The target is a predicted SepF cell division protein from Mycoplasmatota, or possibly one domain of it.

Target sequence: MFFKKKKKQNTNYIKSSDKIIIKQLETDEDSVILDLADKLIDGAPLILNFDLLNVDAANKVIAFFSGVVYTLKGNIETINETVFLFANEEAFLDGSLKRFLENL

An 81-residue minibinder with three helices is the starting design: MLSKEEKLEEIKRSIREEAEKLKEKLEEMGFEVDEEYLEEIVEKIEEIAENFIDGLSEDYPKYLFKGFRRAIEYVKKLLEQ

This is the structural model for those sequences.
Amino acid sequence: MFFKKKKKQNTNYIKSSDKIIIKQLETDEDSVILDLADKLIDGAPLILNFDLLNVDAANKVIAFFSGVVYTLKGNIETINETVFLFANEEAFLDGSLKRFLENL
Amino acid sequence: MLSKEEKLEEIKRSIREEAEKLKEKLEEMGFEVDEEYLEEIVEKIEEIAENFIDGLSEDYPKYLFKGFRRAIEYVKKLLEQ
């Protein structure tokens, strides 16, 4: 994160590639988008397909998740023209996500 | 309708205004802000705006910084537990 935190990590280990959420977005409704954001912040990589959203809706959601990812010092990967990966910095630490992306 | 140049300048101004508000809010909450990283991100966002201005909504900064604020509020809740 670009600000200091004093969070204590106290969880059972689950590798990042097992936490991936793959979803084709059918809506830009706030309740859906915010739920996905919370999961992303908790460490679940998101693979989102935007091909069912109009361009304005897709750009809105991509901008929003970009802001979340930038706060977390994460990364955004373009898988193809309508499919994006969003992941926080922590999600890349165990190497499993990088290996998953290499085998796509 | 704004010209391409006017739209870009408005977006850049809005990005800088939102970044300053975010920094002030974080400082009020008692966080230390990594200002060098924040400036690097702001510069990257401005570069994106320059390269893709024809496809960007005038509301782009609003949605982007809504994402920043969501992540910050979530982390704040975690630190309070």
């Amino acid at each position: 994160m670009f600000f200091k935190k004093k969070k204590k990590q106290n969880t059972n280990y689950i590798k990042s590639s097992d936490k991936i959420i793959i979803k084709q977005l059918e809506t830009d409704e706030d309740s859906v988008i915010l739920d996905l954001a919370d999961k992303l912040i908790d460490g679940a990589p998101l693979i989102l397909n935007f091909d069912l959203l109009n361009v304005d809706a897709a750009n809105k959601v991509i901008a929003f998740f970009s802001g979340v990812v930038y706060t977390l010092k994460g990364n955004i990967e373009t898988i193809n023209e309508t499919v994006f990966l969003f992941a926080n910095e922590e999600a890349f630490l165990d190497g499993s996500l990088k290996r998953f992306l290499e085998n796509l | 309708m704004l010209s391409k140049e006017e739209k870009l300048e408005e977006i850049k101004r809005s990005i800088r205004e939102e970044a300053e508000k975010l920094k002030e809010k974080l400082e009020e909450m008692g966080f230390e802000v990594d200002e060098e990283y924040l400036e690097e991100i702001v510069e990257k966002i401005e570069e994106i705006a320059e390269n893709f201005i024809d496809g960007l909504s005038e509301d782009y900064p609003k949605y982007l910084f809504k994402g920043f604020r969501r992540a910050i509020e979530y982390v704040k809740k975690l630190l309070e537990q």

The target's site combines a flexible-looking stretch, Met1 to Lys5, with helical surfaces running from Asp30 to Asp42 and from Asn59 to Leu72, followed by Lys73. Every structure and binding verdict here comes from computation, not experiment. Each round alters the working design, the best one so far. Substituted residues always belong to the binder, and the residues they touch to the target.

## Round 1: positions 37, 48 and 74

The substitutions are Tyr37 to Leu, Ile48 to Leu and Tyr74 to Lys. Tyr37 rests against the target's Phe2 and Lys73 and hydrogen-bonds to its Tyr70 backbone. Ile48 grazes Tyr70, while Tyr74 lies against Asp38, Ile41 and Asp42, hydrogen-bonding to the last.

True or false: predicted binding suffers? True, and severely. No reliable pose emerges, and the blame cannot be pinned on any one substitution.

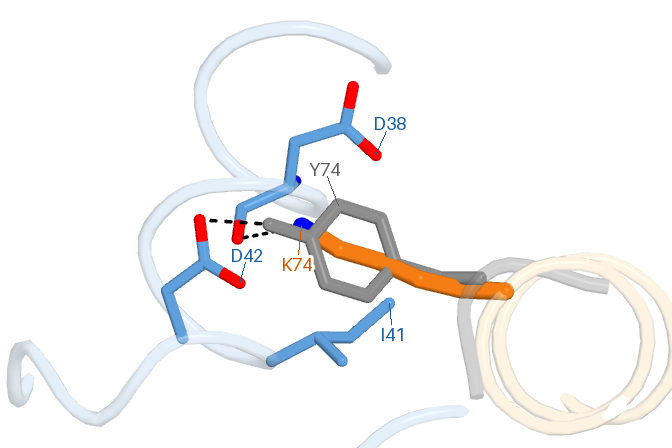
Tyr74 to Lys beside the target's Asp38, Ile41 and Asp42, with the old side chain gray, the new one orange and target residues blue. Each close-up shows one of several predicted models, with close polar atoms joined by dashes; the text counts only contacts that most of the models share.

## Round 2: position 34

Loop residue Asp34 pairs backbones with the target's Phe2, leans against it and forms a salt bridge with Lys73. Does Asp34 to Glu make a stronger or weaker predicted binder?

A far weaker one, with no dependable pose. The charge is unchanged, so the extra methylene may disturb the loop's geometry.

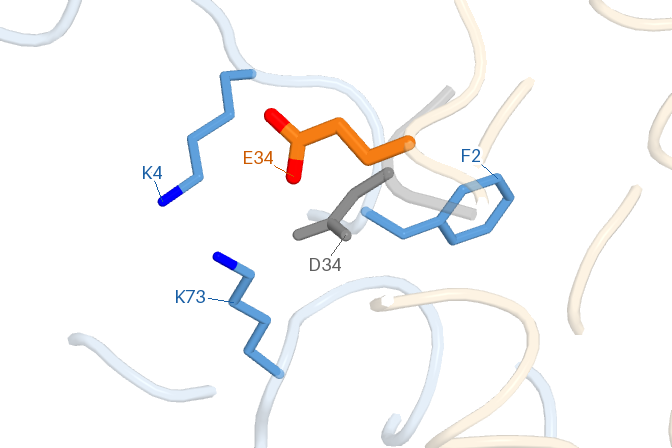
Asp34 to Glu with the target's Phe2, Lys4 and Lys73.

## Round 3: position 64

Leu64, in the third helix, contacts the target's Ser66, Gly67 and Tyr70. Does Leu64 to Val retain less predicted affinity?

No, it holds more and becomes the working design. Valine touches Ala63 and Tyr70, and the binder's Lys44 now reaches Tyr70 too. The shorter side chain may let the helices settle together more comfortably.

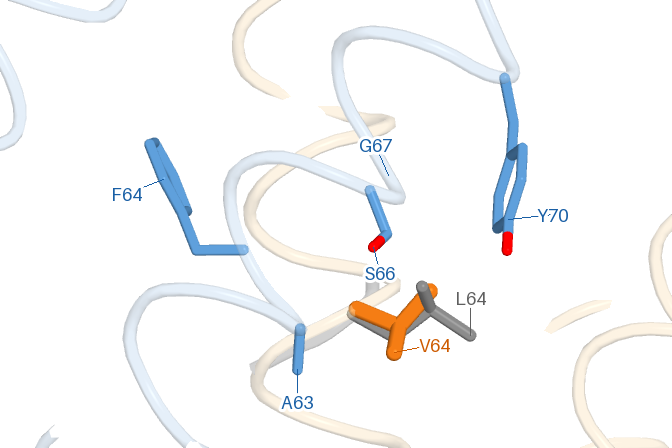
Leu64 to Val with the target's Ala63, Phe64, Ser66, Gly67 and Tyr70.

## Round 4: positions 63, 67 and 72

The third helix takes Tyr63 to Phe, Gly67 to Ala and Ile72 to Val. Tyr63 touches the target's Lys60, the binder's Gly67 skims Phe64, Gly67, Val68 and Thr71, and Ile72 brushes Thr71.

True or false: modelled binding weakens? True. The binder adopts a different pose, with Phe63 and Ala67 against the target's Lys60 and Val72 against its Gly67. Alanine's methyl may crowd a close approach between helices, though it is not tested alone.

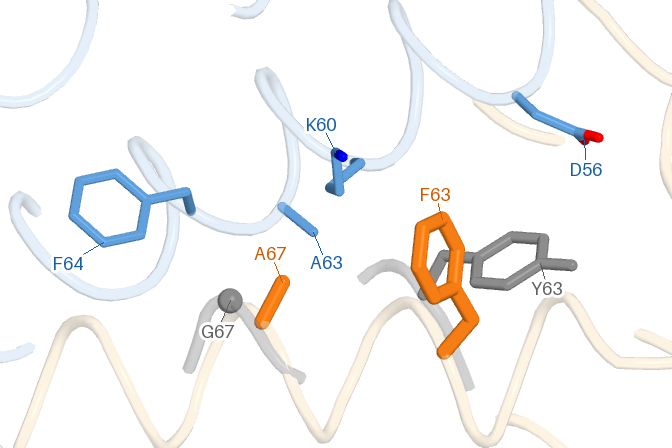
Gly67 to Ala and Tyr63 to Phe with the target's Asp56, Lys60, Ala63 and Phe64.

## Round 5: position 37

Tyr37, in the second helix, now lies against the target's Tyr70 and Lys73, keeping its hydrogen bond to the Tyr70 backbone. Is Tyr37 to Arg expected to bind more strongly or more weakly?

Far more weakly, with no credible pose. This design may depend on the tyrosine's ring and hydrogen bond.

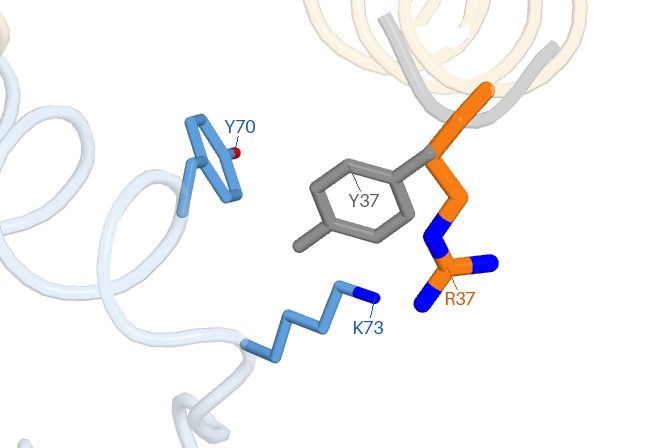
Tyr37 to Arg with the target's Tyr70 and Lys73.

## Round 6: positions 68, 71 and 74

This round combines Phe68 to Met, Ala71 to Val and Tyr74 to Lys in the third helix. Phe68 contacts the target's Gly67 and Tyr70, and Ala71 its Ile41, Val68 and Thr71. Tyr74 touches Ile41 and hydrogen-bonds to Asp42. Does the variant retain less computed affinity?

No, it holds more, and all three carry forward. Met68 keeps the same partners, and Val71 adds Leu72. Lys74 still touches Ile41, hydrogen-bonds to the Asp38 backbone and forms a salt bridge with Asp42. Fuller hydrophobic packing and complementary charge plausibly help, but their shares are unknown. Evidently Lys74, also present in round 1, is not harmful in every setting.

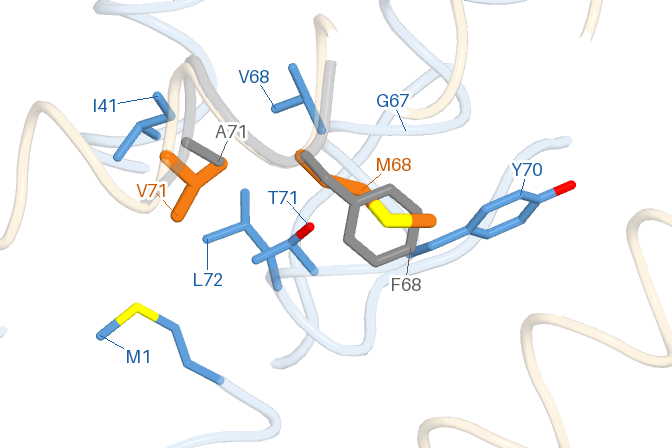
Ala71 to Val and Phe68 to Met with the target's Met1, Ile41, Gly67, Val68, Tyr70, Thr71 and Leu72.

## Round 7: position 37

The substitution is Tyr37 to Arg, on the updated design. Here the tyrosine touches the target's Phe2 and Lys73 and hydrogen-bonds to the Tyr70 backbone.

True or false: predicted binding declines? False; it improves, and Arg37 joins the working design. The contacts do not explain why: arginine lies against Phe2 but puts a positive charge near Lys73, and the binder's Asp34 loses its salt bridge. Given round 5, the effect apparently depends on the surrounding design. Perhaps the revised third helix makes the tyrosine dispensable.

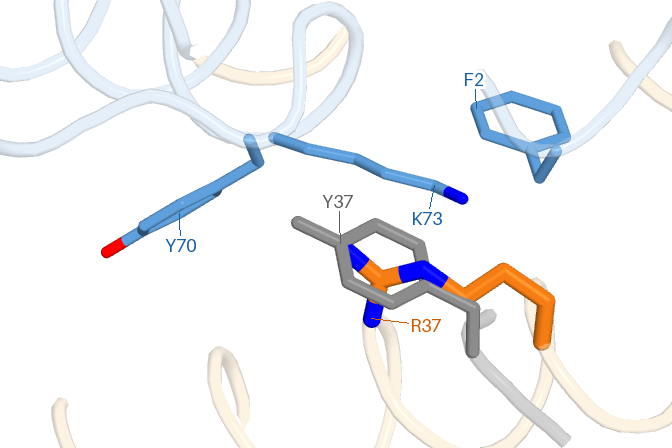
Tyr37 to Arg with the target's Phe2, Tyr70 and Lys73.

## Round 8: positions 1, 25 and 53

The binder takes Met1 to Gly, Lys25 to Glu and Ile53 to Pro. None of the old residues steadily touches the target. Is this a stronger or weaker predicted binder?

A weaker one, so it is dropped. The new residues make no lasting contact either, suggesting an indirect effect.

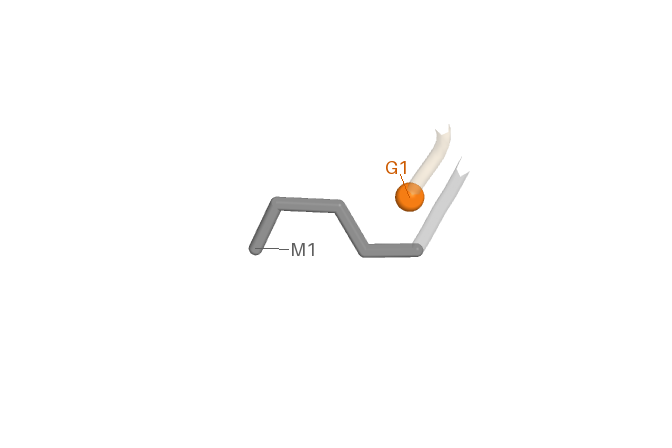
The binder's Met1 to Gly, with no target residue close enough to draw.

## Round 9: position 10

Glu10, in the first helix, has no steady target partner. Does Glu10 to Arg retain less modelled affinity?

No, it retains about the same, and Glu10 stays. Arginine finds no partner either, which probably explains why reversing the charge matters little.

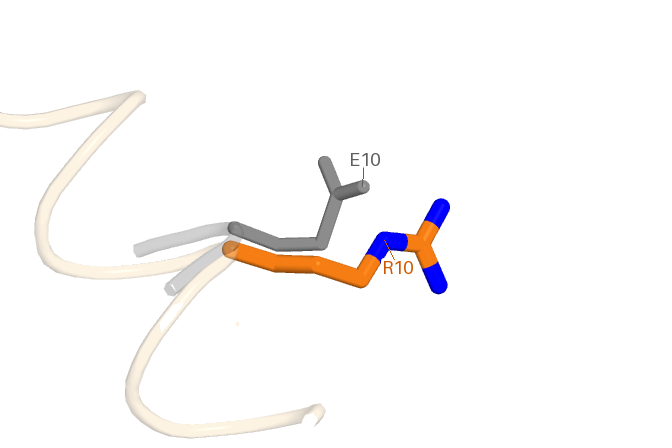
Glu10 to Arg, with no target residue close enough to draw.

## Round 10: positions 1, 45 and 73

The binder takes Met1 to Gly, Ile45 to Leu and Glu73 to Lys. Only Ile45, in the second helix, steadily touches the target, at Tyr70.

True or false: the variant is expected to bind less well? False; it does about as well and is not adopted. Leu45 still meets Tyr70, although the binder's Val64 loses that contact, and the other two remain unengaged. Either branched hydrocarbon seems to suit the ring.

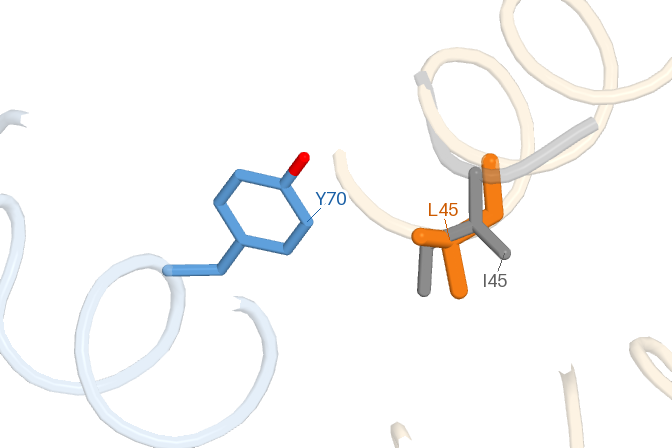
Ile45 to Leu with the target's Tyr70.

## Round 11: position 53

Ile53 sits in the loop after the second helix, without steady target contact. Does Ile53 to Pro alone strengthen or weaken predicted binding?

It weakens it. Proline makes no lasting contact either, but its rigid backbone may distort the link between helices. That could also account for round 8.

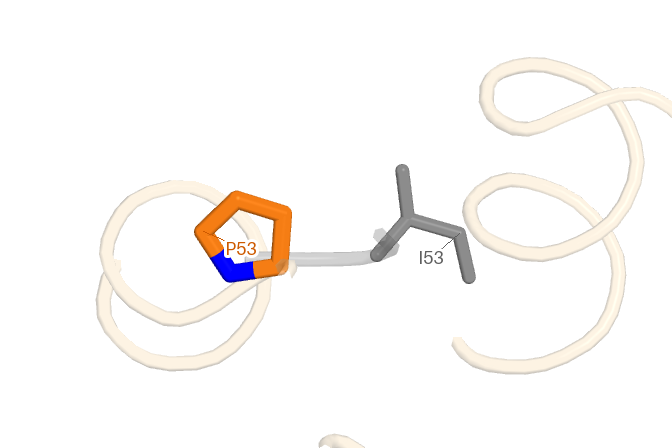
Ile53 to Pro, with no target residue close enough to draw.

## Round 12: position 25

Lys25, in the first helix, does not consistently reach the target. Does Lys25 to Glu alone retain less computed affinity?

No, about the same, and Lys25 stays. Glutamate is equally unengaged, further implicating the proline in round 8.

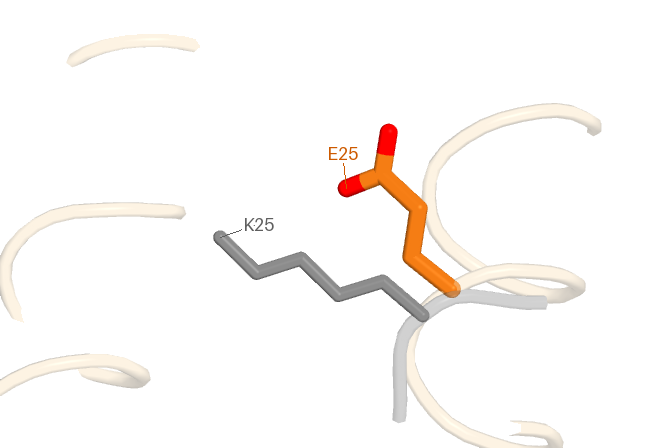
Lys25 to Glu, with no target residue close enough to draw.

## Round 13: position 33

Loop residue Val33 only grazes the target's Phe2. True or false: Val33 to Gly lowers predicted affinity?

True, by a wide margin. The pose changes, and glycine has no steady contact. Valine probably braces the loop that presents the binder's Asp34 backbone to Phe2.

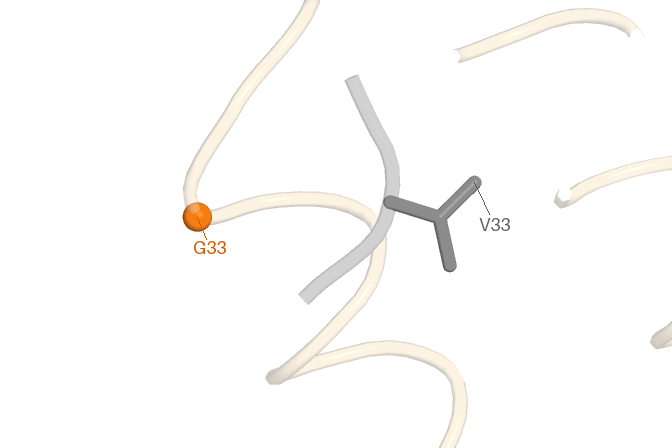
Val33 to Gly, with no target residue close enough to draw.

## Round 14: positions 70, 71 and 74

The substitutions are Arg70 to Ala, Val71 to Phe and Lys74 to Tyr. Arg70 touches the target's Leu34 and Phe64 and forms a salt bridge with Asp38. Val71 nestles among Ile41, Val68, Thr71 and Leu72. Lys74 touches Asp38 and Ile41 and pairs with Asp42. Is the modelled binding stronger or weaker?

Far weaker, with no trustworthy pose. Two salt-bridging residues disappear while bulk is added, and either could hurt.

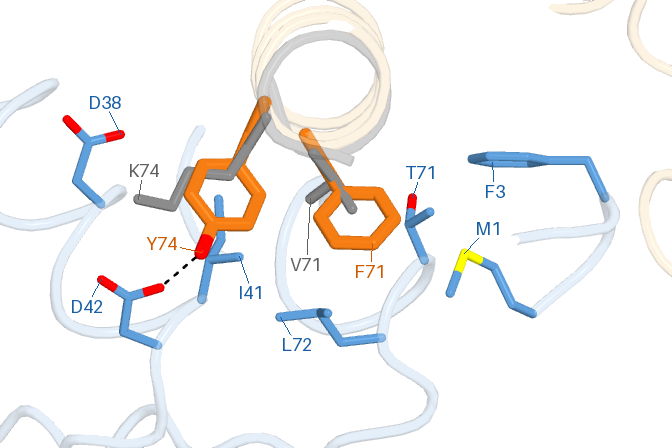
Val71 to Phe and Lys74 to Tyr with the target's Met1, Phe3, Asp38, Ile41, Asp42, Thr71 and Leu72.

## Round 15: position 71

Does Val71 to Phe alone, amid the target's Ile41, Val68, Thr71 and Leu72, retain less predicted affinity?

Yes, far less, again without a reliable pose. A pocket that accepts alanine and valine is probably too small for the ring. This substitution could explain round 14 by itself.

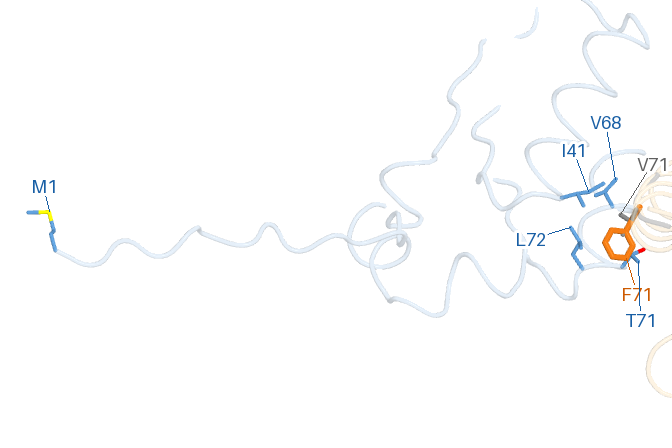
Val71 to Phe with the target's Met1, Ile41, Val68, Thr71 and Leu72.

## Round 16: positions 26, 60 and 66

The substitutions are Leu26 to Ile, Tyr60 to Val and Lys66 to Arg. Leu26, in the first helix, contacts the target's Phe2 and Phe3. In the third, Tyr60 touches Ala63, while Lys66 touches Phe64 and forms a salt bridge with Asp30.

True or false: computed binding falls? True, steeply, and the pose shifts. Ile26 loses both phenylalanines, Val60 merely brushes Ala63, and Arg66 keeps Phe64 but not the salt bridge. The binder's Ile45 and Val64 also leave Tyr70. These losses probably add up.

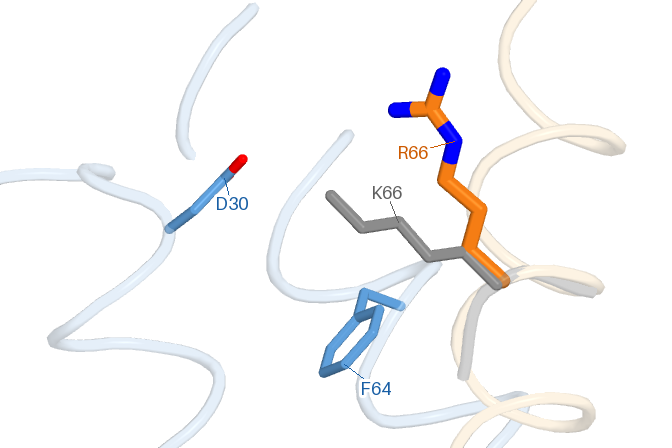
Lys66 to Arg with the target's Asp30 and Phe64.

## What the target wants

The best design comes from round 7, carrying Tyr37 to Arg, Leu64 to Val, Phe68 to Met, Ala71 to Val and Tyr74 to Lys. It is predicted to bind far better than the start, with a confidently modelled interface.

Final sequence: MLSKEEKLEEIKRSIREEAEKLKEKLEEMGFEVDEERLEEIVEKIEEIAENFIDGLSEDYPKYVFKGMRRVIEKVKKLLEQ

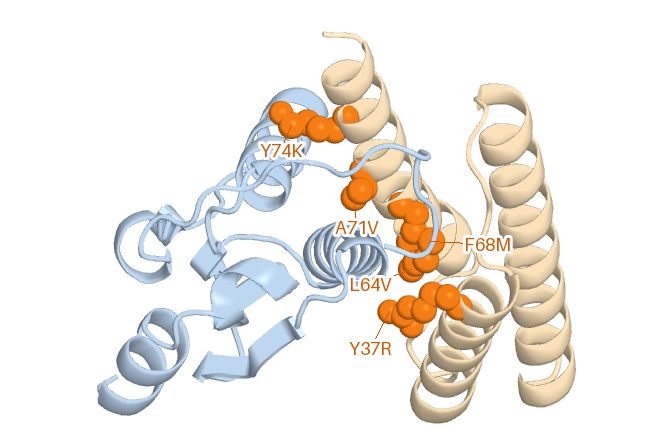
The final complex, with the target pale blue, the binder pale orange and side chains that differ from the start as orange spheres.

The predictions favor a third helix with compact hydrophobic residues at its center: Val64 and Met68 against the target's Tyr70, and Val71 in the pocket around its Ile41 and Val68. The binder's Ile41, Lys44 and Ile45 also cover Tyr70. Alongside, the binder's positively charged Lys66, Arg70 and Lys74 meet the target's Asp30, Asp38 and Asp42, respectively.

The favored design also cradles the target's Phe2 and Phe3 with hydrophobic residues, including Leu26, Phe31, Leu38 and Val75, and keeps the Val33 and Asp34 loop intact. Arg37 helps only in the context of the revised third helix.

On the binder, the predictions argue against phenylalanine at 71, glycine at 33, glutamate at 34 and proline at 53, while charge reversals at 10 and 25 make little difference.